Researcher: The target is a bacterial ParE-like toxin domain from a type II toxin-antitoxin system.

Target sequence: MRILVTPTFERTVKKLHRQQKTALDEAVRTIASQPAAGETKVGDLAGVQVYKFRMGNLLCLLACRALDENTLKLLMVGPHENFYRDLKRLDG

Starting antibody Fv, numbered sequentially along each chain: VH: QVQLKQSGPGLVAPSQSLSITCTVSGFSLSDYWISWVRQPPGKGLEWLGVIFPKGTTAYNSALKSRLTISKDNSKSQVFLKMNSLQSEDTARYYCASQLYPDDGMQYWGQGTSVTVSA VL: DVLMTQSPLSLPVSLGDQASISCRSSQSLRGYSGNPLLEWYLQKPGQSPKLLIYKVSNRASGVPNRFSGSGSGTDFTLKISRVEAEDLGVYYCFQSGFLPMTFGGGTKLEIK

This is the structural model for those sequences.
């Protein structure tokens, strides 16, 4: 599975501490190996999958899009609050 | 002290299933990754799969239809099951563990020698 | 799948020589967090593999400083500055950043 990222995702990851990166890595590997673990979105976010996970005590969301059966693009990661509003602002 | 101890049968008939248990001590399976790796006699290492702390699994692409990795956190045990064994599955099978994704596989079991003979 | 190719397959040395082992990947190992998850393992005869280097260049606990790792992108190198008898065995590179995780074919370090 090839993994691609958006600039937004990349900037967020650079700010994470090691424990936060560990939680994110497990989430990325989970949805890459089991795409059904994510919730498929509709409407403005059609084709986007969103996976819920915890980063410490904080509920976070990971948004991604399968580009083909071997390629996953990571769009955004962050706290649940305002996540969908911010995700809709990404050009994609 | 972290230890991984393996158990399981050493001789398996063709077309049968293999089951190997990796019993861990010195850490919690809810925190650690467990990978399975095999090595045919005289050959290199081959990664088989991983079970993550939360129980999600990923497998070697060529073998995934025959592999199941599972665990019982309360017993500190991780299980490898492989179906439909053939002679080319003869190998030494290892479990290995890591705490963080970027730490590498720091702790290894002693390995289980499995022979598939006609 | 990411193919990992090691060279040489066999590396005969005299004790005290410098040794250099190459590992190349079929695609960049730069992951979504930036750093490649490239590891080196040593397997001595009759033993389980032992982690030497993780994250390209970080020595695992108890690994002597004569071992060093370097590289980026698709090209990675393990160097041993002065080979000792305890260093003999088969060296494997391993990428753990992409699923499935994959080993290189191995490099046997042996005495001339």
């Amino acid at each position: 599975m090839r993994i691609l990222v958006t600039p937004t995702f990349e900037r967020t990851v650079k700010k994470l501490h090691r424990q936060q990166k560990t939680a994110l890595d497990e989430a990325v590997r989970t949805i890459a190996s089991q795409p059904a673990a994510g919730e498929t979105k509709v409407g403005d976010l059609a084709g986007v999958q969103v996976y819920k996970f915890r980063m410490g005590n904080l509920l976070c969301l990971l948004a991604c899009r399968a580009l083909d059966e071997n390629t996953l693009k990571l769009l955004m990661v962050g706290p649940h609050e305002n996540f969908y509003r911010d995700l809709k602002r990404l050009d994609g | 002290q972290v230890q991984l101890k393996q158990s399981g049968p050493g001789l398996v008939a063709p077309s049968q299933s293999l089951s190997i248990t990796c019993t861990v001590s010195g850490f919690s399976l809810s925190d650690y990754w467990i990978s399975w790796v095999r090595q045919p006699p005289g050959k290199g290492l081959e990664w088989l799969g991983v079970i993550f702390p939360k129980g999600t699994t990923a497998y070697n692409s060529a073998l995934k239809s025959r592999l199941t990795i599972s665990k019982d956190n309360s017993k500190s045990q991780v299980f490898l099951k492989m179906n439909s064994l053939q002679s080319e599955d003869t190998a030494r099978y290892y479990c290995a563990s890591q705490l963080y994704p970027d730490d590498g596989m720091q702790y290894w079991g002693q390995g289980t020698s499995v022979t598939v003979s006609a | 799948d990411v193919l990992m190719t090691q060279s040489p397959l066999s590396l005969p040395v005299s004790l005290g020589d410098q040794a250099s082992i190459s590992c190349r990947s079929s695609q960049s190992l730069r992951g979504y967090s930036g750093n490649p998850l490239l590891e080196w393992y040593l397997q001595k005869p009759g033993q389980s593999p032992k982690l030497l280097i993780y994250k390209v260049s970080n020595r695992a606990s108890g690994v002597p400083n004569r071992f060093s790792g370097s590289g980026s992108g698709t090209d990675f190198t393990l160097k041993i500055s002065r080979v000792e008898a305890e260093d003999l065995g088969v060296y494997y590179c391993f990428q753990s950043g992409f699923l499935p995780m994959t080993f290189g074919g191995g490099t046997k370090l042996e005495i001339k």

Modeller: All structures and binding effects here are computed predictions, not measurements.

Researcher: Do VH Thr56 to Ser, VH Tyr100 to Arg and VL Phe98 to Glu leave binding better or worse?

Modeller: Worse, by prediction. In the starting design, these side chains rest against the target's Thr30 and Gln34, Thr22, and Ile3, respectively. The variant has no reliable pose. Trading two aromatic rings for charges may cost packing, but the mutations cannot be judged separately.

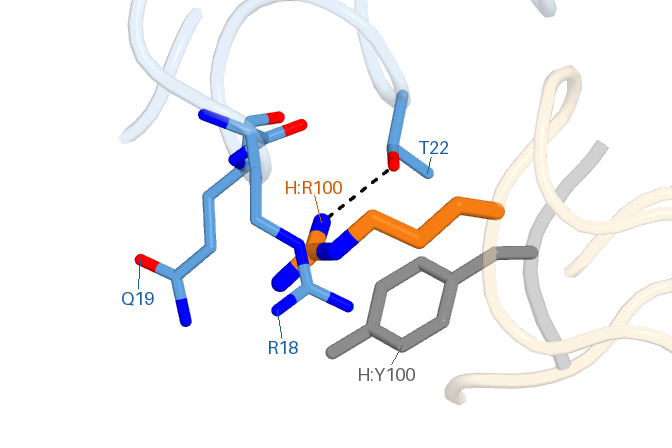
VH Tyr100 to Arg near Arg18, Gln19 and Thr22, with the old side chain gray, the new orange and target residues blue. The close-ups each come from a single predicted structure, whose polar contacts are dashed; a bond that most other predictions lack is treated as absent in the text.

Researcher: Explain what VH Ile34 to Val, Lys54 to Asn and Pro101 to Leu do.

Modeller: They greatly impair predicted binding. VH Ile34 has no steady contact, while VH Lys54 lies against the target's helical Glu26, and VH Pro101 against Thr22 and Asp25. No dependable pose emerges to show which change matters.

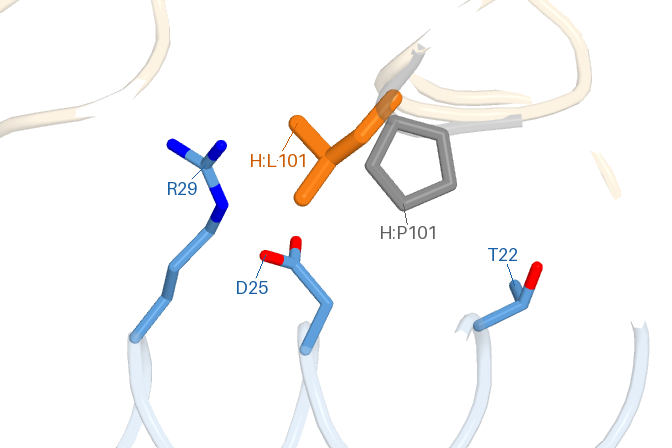
VH Pro101 to Leu, overlaid on the earlier pose, near target Thr22, Asp25 and Arg29.

Researcher: Would VH Phe52 to Thr with VL Leu99 to Met be worth keeping?

Modeller: No, modelled binding declines. VH Phe52, in CDR-H2, packs against the target's Arg29; VL Leu99 touches its Ser33 and shares a backbone hydrogen bond with Met1. The new pose is uncertain, but threonine probably covers arginine less well than a flat ring.

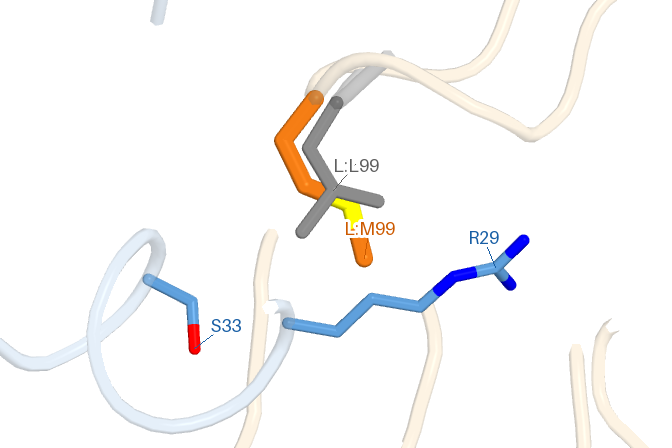
VL Leu99 to Met near target Arg29 and Ser33.

Researcher: What is the expected effect of VH Phe52 to Ile, VL Tyr32 to Phe and VL Ser96 to Ile?

Modeller: Much weaker predicted binding, with no trustworthy pose. VL Tyr32, in CDR-L1, nestles among the target's Phe9, Leu24, Val28 and Leu74 and hydrogen-bonds to Asp25. Phenylalanine lacks the hydroxyl for such bonding. Both other mutations alter residues contacting the target's Arg29, so they may contribute.

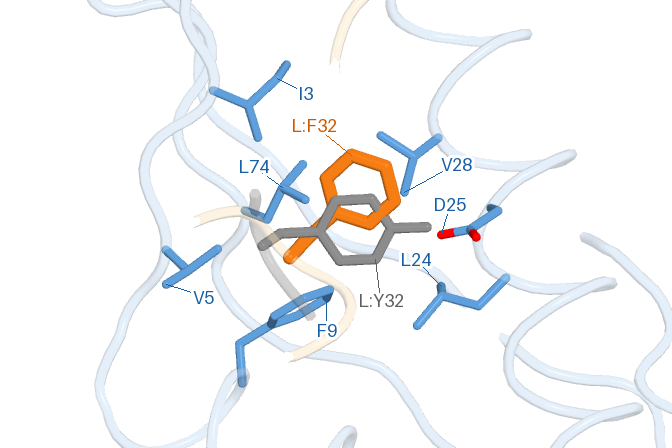
VL Tyr32 to Phe near target Phe9, Leu24, Asp25, Val28 and Leu74.

Researcher: Do VH Tyr100 to Val and VL Tyr32 to Leu favour binding or disfavour it?

Modeller: They strongly disfavour it in the prediction, and the pose is unresolved. One ring leaves the target's Thr22, the other the hydrophobic patch beside Asp25. Smaller aliphatic side chains plausibly fill these sites poorly, and neither can hydrogen-bond.

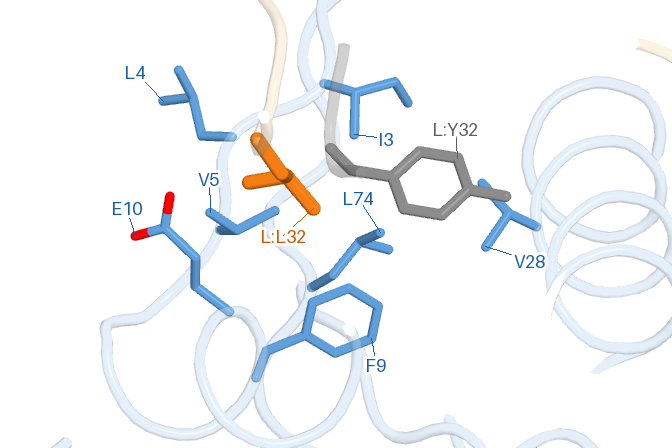
VL Tyr32 to Leu, overlaid on the earlier pose, near target Ile3, Phe9, Val28 and Leu74.

Researcher: Is binding better or worse with VH Pro101 to Leu and VL Phe98 to Gln?

Modeller: Far better, as computed, so this becomes the working design. VH Leu101, in CDR-H3, retains proline's contacts with the target's Thr22 and Asp25, reaches Lys21, and hydrogen-bonds to Thr22 through its backbone, which proline's missing amide hydrogen may have prevented. VL Gln98 gives up the target's Ile3 and only grazes Arg29. The same leucine fared badly with different partners, so the credit stays with the pair.

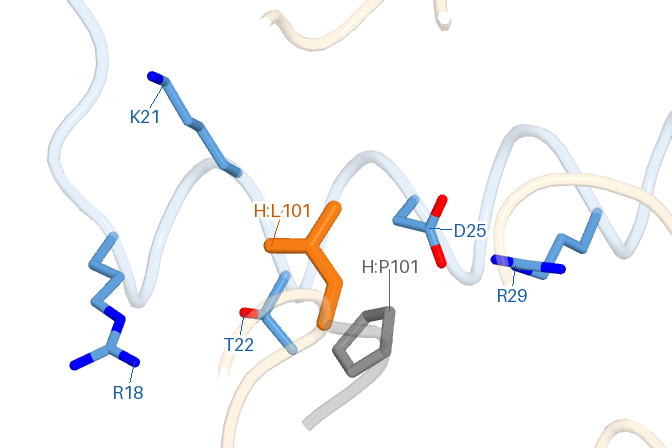
VH Pro101 to Leu near target Lys21, Thr22 and Asp25.

Researcher: What do VH Lys54 to Ser and VL Ser33 to Arg do?

Modeller: They impair modelled binding. VH Ser54 swaps packing on the target's Glu26 for another hydrogen bond to it. VL Arg33 forms a salt bridge with the target's Asp25, beyond serine's reach, but approaches the positive Lys21. That repulsion, and VH Thr56 losing its hydrogen bonds to target Glu26 and Thr30, may outweigh the gains.

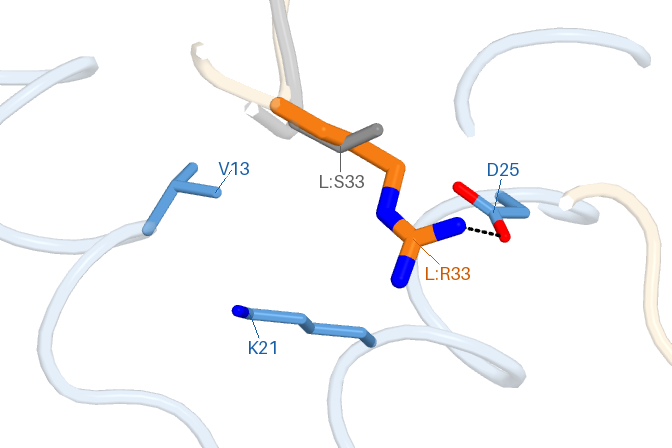
VL Ser33 to Arg near target Val13, Lys21 and Asp25.

Researcher: Are VH Pro53 to Leu and Asp103 to Glu worth adopting?

Modeller: No, predicted binding drops sharply, leaving no credible pose. The original residues only brush the target's Glu26 and Arg18, respectively, so their contacts explain little. The proline may help shape CDR-H2.

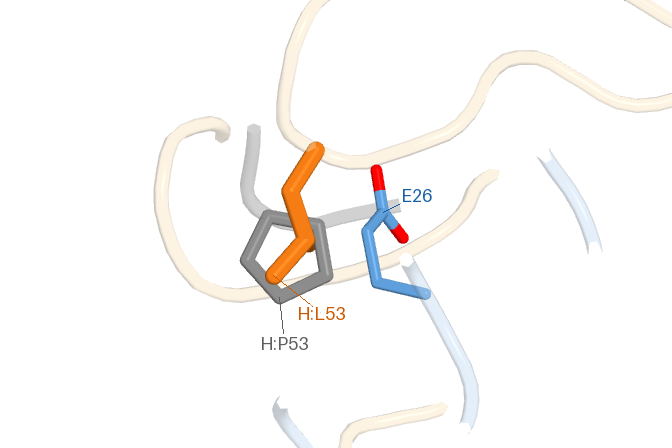
VH Pro53 to Leu near target Glu26.

Researcher: What should I expect from VH Thr56 to Ser, Asp102 to Glu and Asp103 to Ser?

Modeller: Greatly diminished binding is expected, and the placement is uncertain. VH Thr56 packs and hydrogen-bonds against the target's Glu26 and Thr30; serine keeps the hydroxyl but loses the methyl. The other mutations lengthen one acid and remove another beside the target's Arg18, possibly disturbing the salt bridge from VH Asp102.

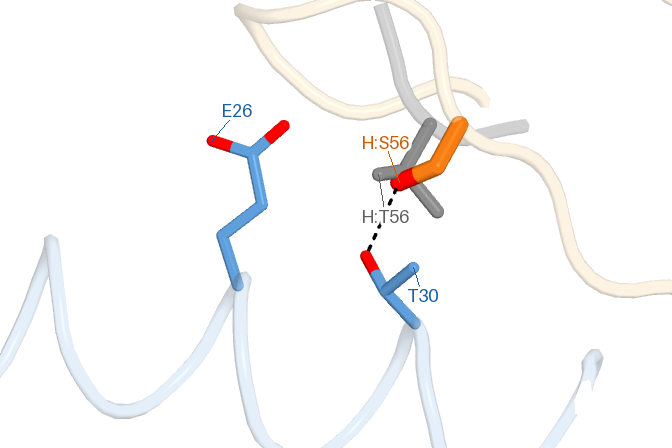
VH Thr56 to Ser near target Glu26 and Thr30.

Researcher: Do VH Phe52 to Asn, Lys54 to Asn and Asp103 to Glu favour binding?

Modeller: They heavily disfavour predicted binding, and the pose shifts. VH Glu103 gains a salt bridge with the target's Arg18, and VH Asn54 a hydrogen bond to Thr30. However, VH Asn52 only skims the target's Glu26 and Arg29, where the ring packed, and VH Thr56 loses its hydrogen bonds. The new polar contacts apparently cannot compensate.

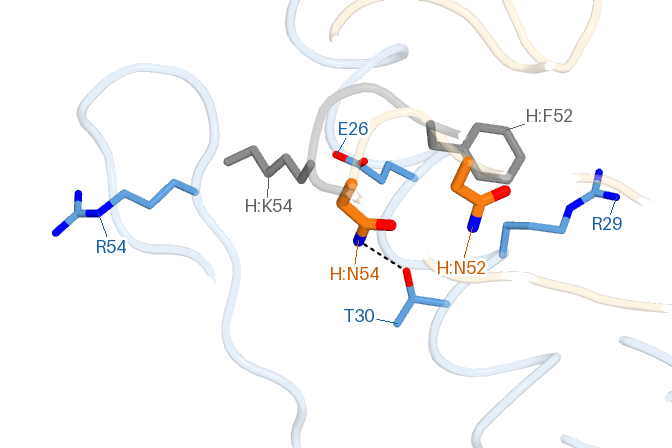
VH Lys54 to Asn and Phe52 to Asn near target Glu26, Arg29, Thr30 and Arg54.

Researcher: Is binding better or worse with VH Lys54 to Ser, VL Ser33 to Arg and VL Met101 to Glu?

Modeller: Better, by prediction, and all three enter the working design. VH Ser54 again hydrogen-bonds to the target's Glu26, and VL Arg33 pairs with Asp25. Those two alone fared worse, so VL Glu101, in CDR-L3, makes the difference in this background. Methionine hardly reached the target's Arg29, whereas glutamate forms a salt bridge with it, the likely source of the gain.

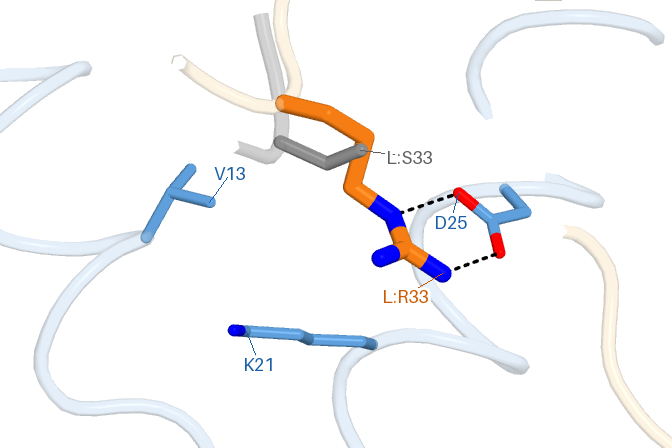
VL Ser33 to Arg near target Val13, Lys21 and Asp25.

Researcher: Explain what VH Thr56 to Leu and Leu101 to Phe do.

Modeller: They severely impair computed binding, with no settled pose. VH Thr56 now sits lightly against the target's Glu26 and Thr30, and VH Leu101 packs against Asp25 and Arg29. Both replacements are bulkier and might crowd that helix.

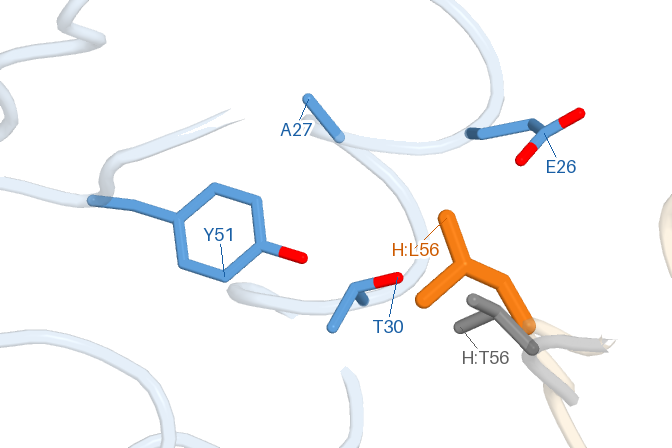
VH Thr56 to Leu, overlaid on the earlier pose, near target Glu26, Ala27, Thr30 and Tyr51.

Researcher: Would VL Pro36 to Ile and Ser96 to Ala be worth keeping?

Modeller: Yes, predicted binding improves, and both join the working design. Their own contacts don't explain it: VL position 36 stays off the target, and VL Ala96 keeps the backbone hydrogen bond to its Arg29. The effect may be indirect, since VH Thr56, Ala58 and Tyr59 gain contacts with target Thr30, Arg29 and Ser33, respectively, although VL Arg30 loses its salt bridge with Glu10.

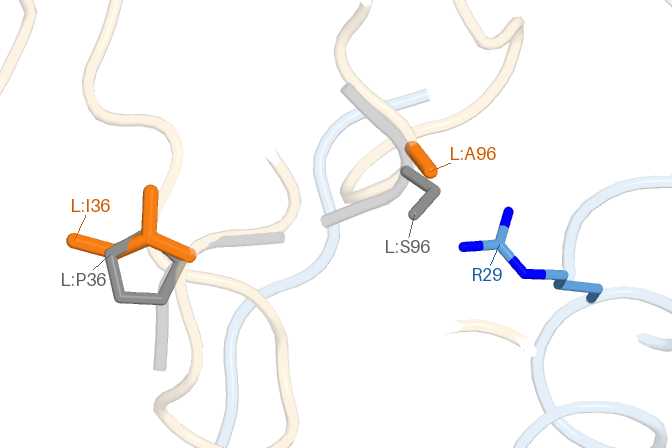
VL Ser96 to Ala and Pro36 to Ile, shown with target Arg29.

Researcher: What is the expected effect of VH Asp102 to Glu and VL Arg30 to Lys?

Modeller: Essentially none is expected, so the working design stands. Both preserve charge. VH Glu102 keeps the salt bridge with the target's Arg18, though it nears the negative Asp25, and VL position 30 has no steady contact before or after.

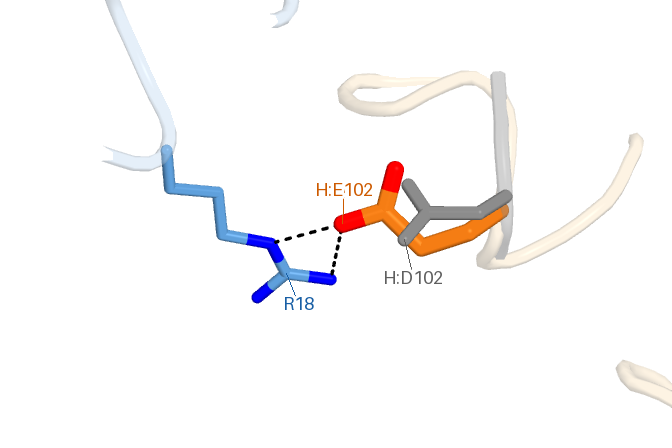
VH Asp102 to Glu near target Arg18.

Researcher: Do VL Gln27 to Arg and Glu101 to Tyr favour binding or disfavour it?

Modeller: The prediction disfavours them. VL Arg27 loses glutamine's hydrogen bond to the target's Arg2, and VL Tyr101 replaces the salt bridge to Arg29 with a glancing contact. Both target arginines lose a polar partner, which plausibly explains the decline.

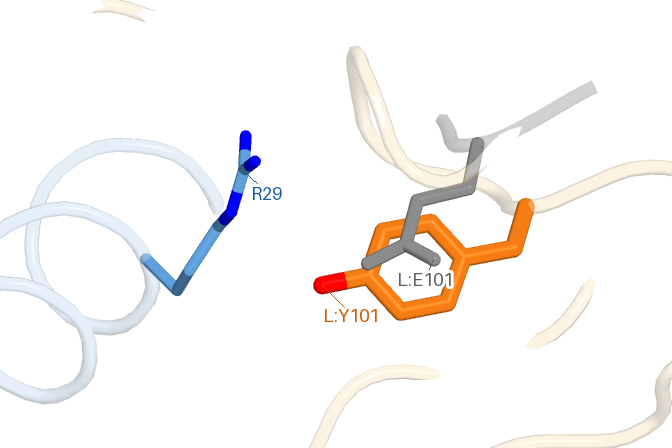
VL Glu101 to Tyr near target Arg29.

Researcher: Is binding better or worse with VH Phe52 to Leu, VH Ser54 to Ile and VL Leu99 to Gly?

Modeller: Far worse, as modelled, with no convincing pose. The variant removes the ring against the target's Glu26 and Arg29, the hydroxyl available to Glu26, and the side chain against Arg29 and Ala32. Any of these losses could matter.

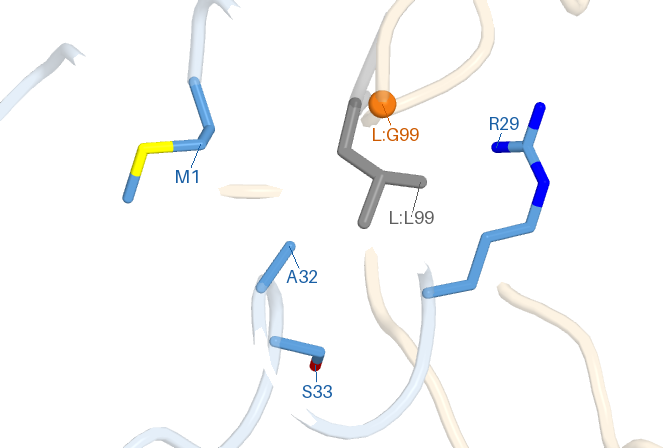
VL Leu99 to Gly, overlaid on the earlier pose, near target Met1, Arg29, Ala32 and Ser33.

Researcher: Which design is best overall?

Modeller: The working design carrying VH Ser54 and Leu101 with VL Arg33, Ile36, Ala96, Gln98 and Glu101. It has a confidently modelled interface and far better predicted binding than the start.

Final sequences: VH: QVQLKQSGPGLVAPSQSLSITCTVSGFSLSDYWISWVRQPPGKGLEWLGVIFPSGTTAYNSALKSRLTISKDNSKSQVFLKMNSLQSEDTARYYCASQLYLDDGMQYWGQGTSVTVSA VL: DVLMTQSPLSLPVSLGDQASISCRSSQSLRGYRGNILLEWYLQKPGQSPKLLIYKVSNRASGVPNRFSGSGSGTDFTLKISRVEAEDLGVYYCFQAGQLPETFGGGTKLEIK

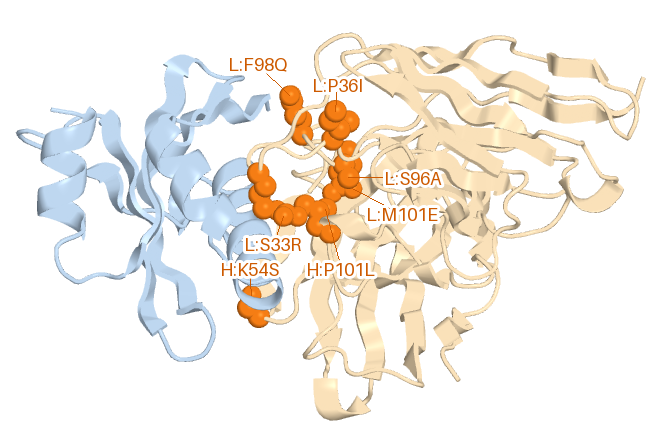
The final complex, with the target pale blue, the binder pale orange and side chains differing from the start as orange spheres.

Researcher: What does this target want from a binder?

Modeller: The predictions favour surrounding the target's helical Arg29 with an acid at VL Glu101, packing from VH Trp33, VH Phe52, VH Leu101 and VL Leu99, and a backbone hydrogen bond from a small residue at VL position 96. VL Tyr32 supplies a ring for the target's hydrophobic patch around Phe9, Val28 and Leu74, and hydrogen-bonds to Asp25.

The acids at VH positions 102 and 103 meet the target's Arg18, and small hydroxyl-bearing residues at VH positions 54 and 56 meet Glu26 and Thr30. VL Arg33 pairs with the target's Asp25, but is favoured only in variants that also carry VL Glu101.

The predictions argue against removing that glutamate or replacing VH Phe52, VH Thr56, VH Tyr100 or VL Tyr32, although those replacements always come with other mutations. They also caution against adding a salt bridge at the expense of neighbouring packing and hydrogen bonds.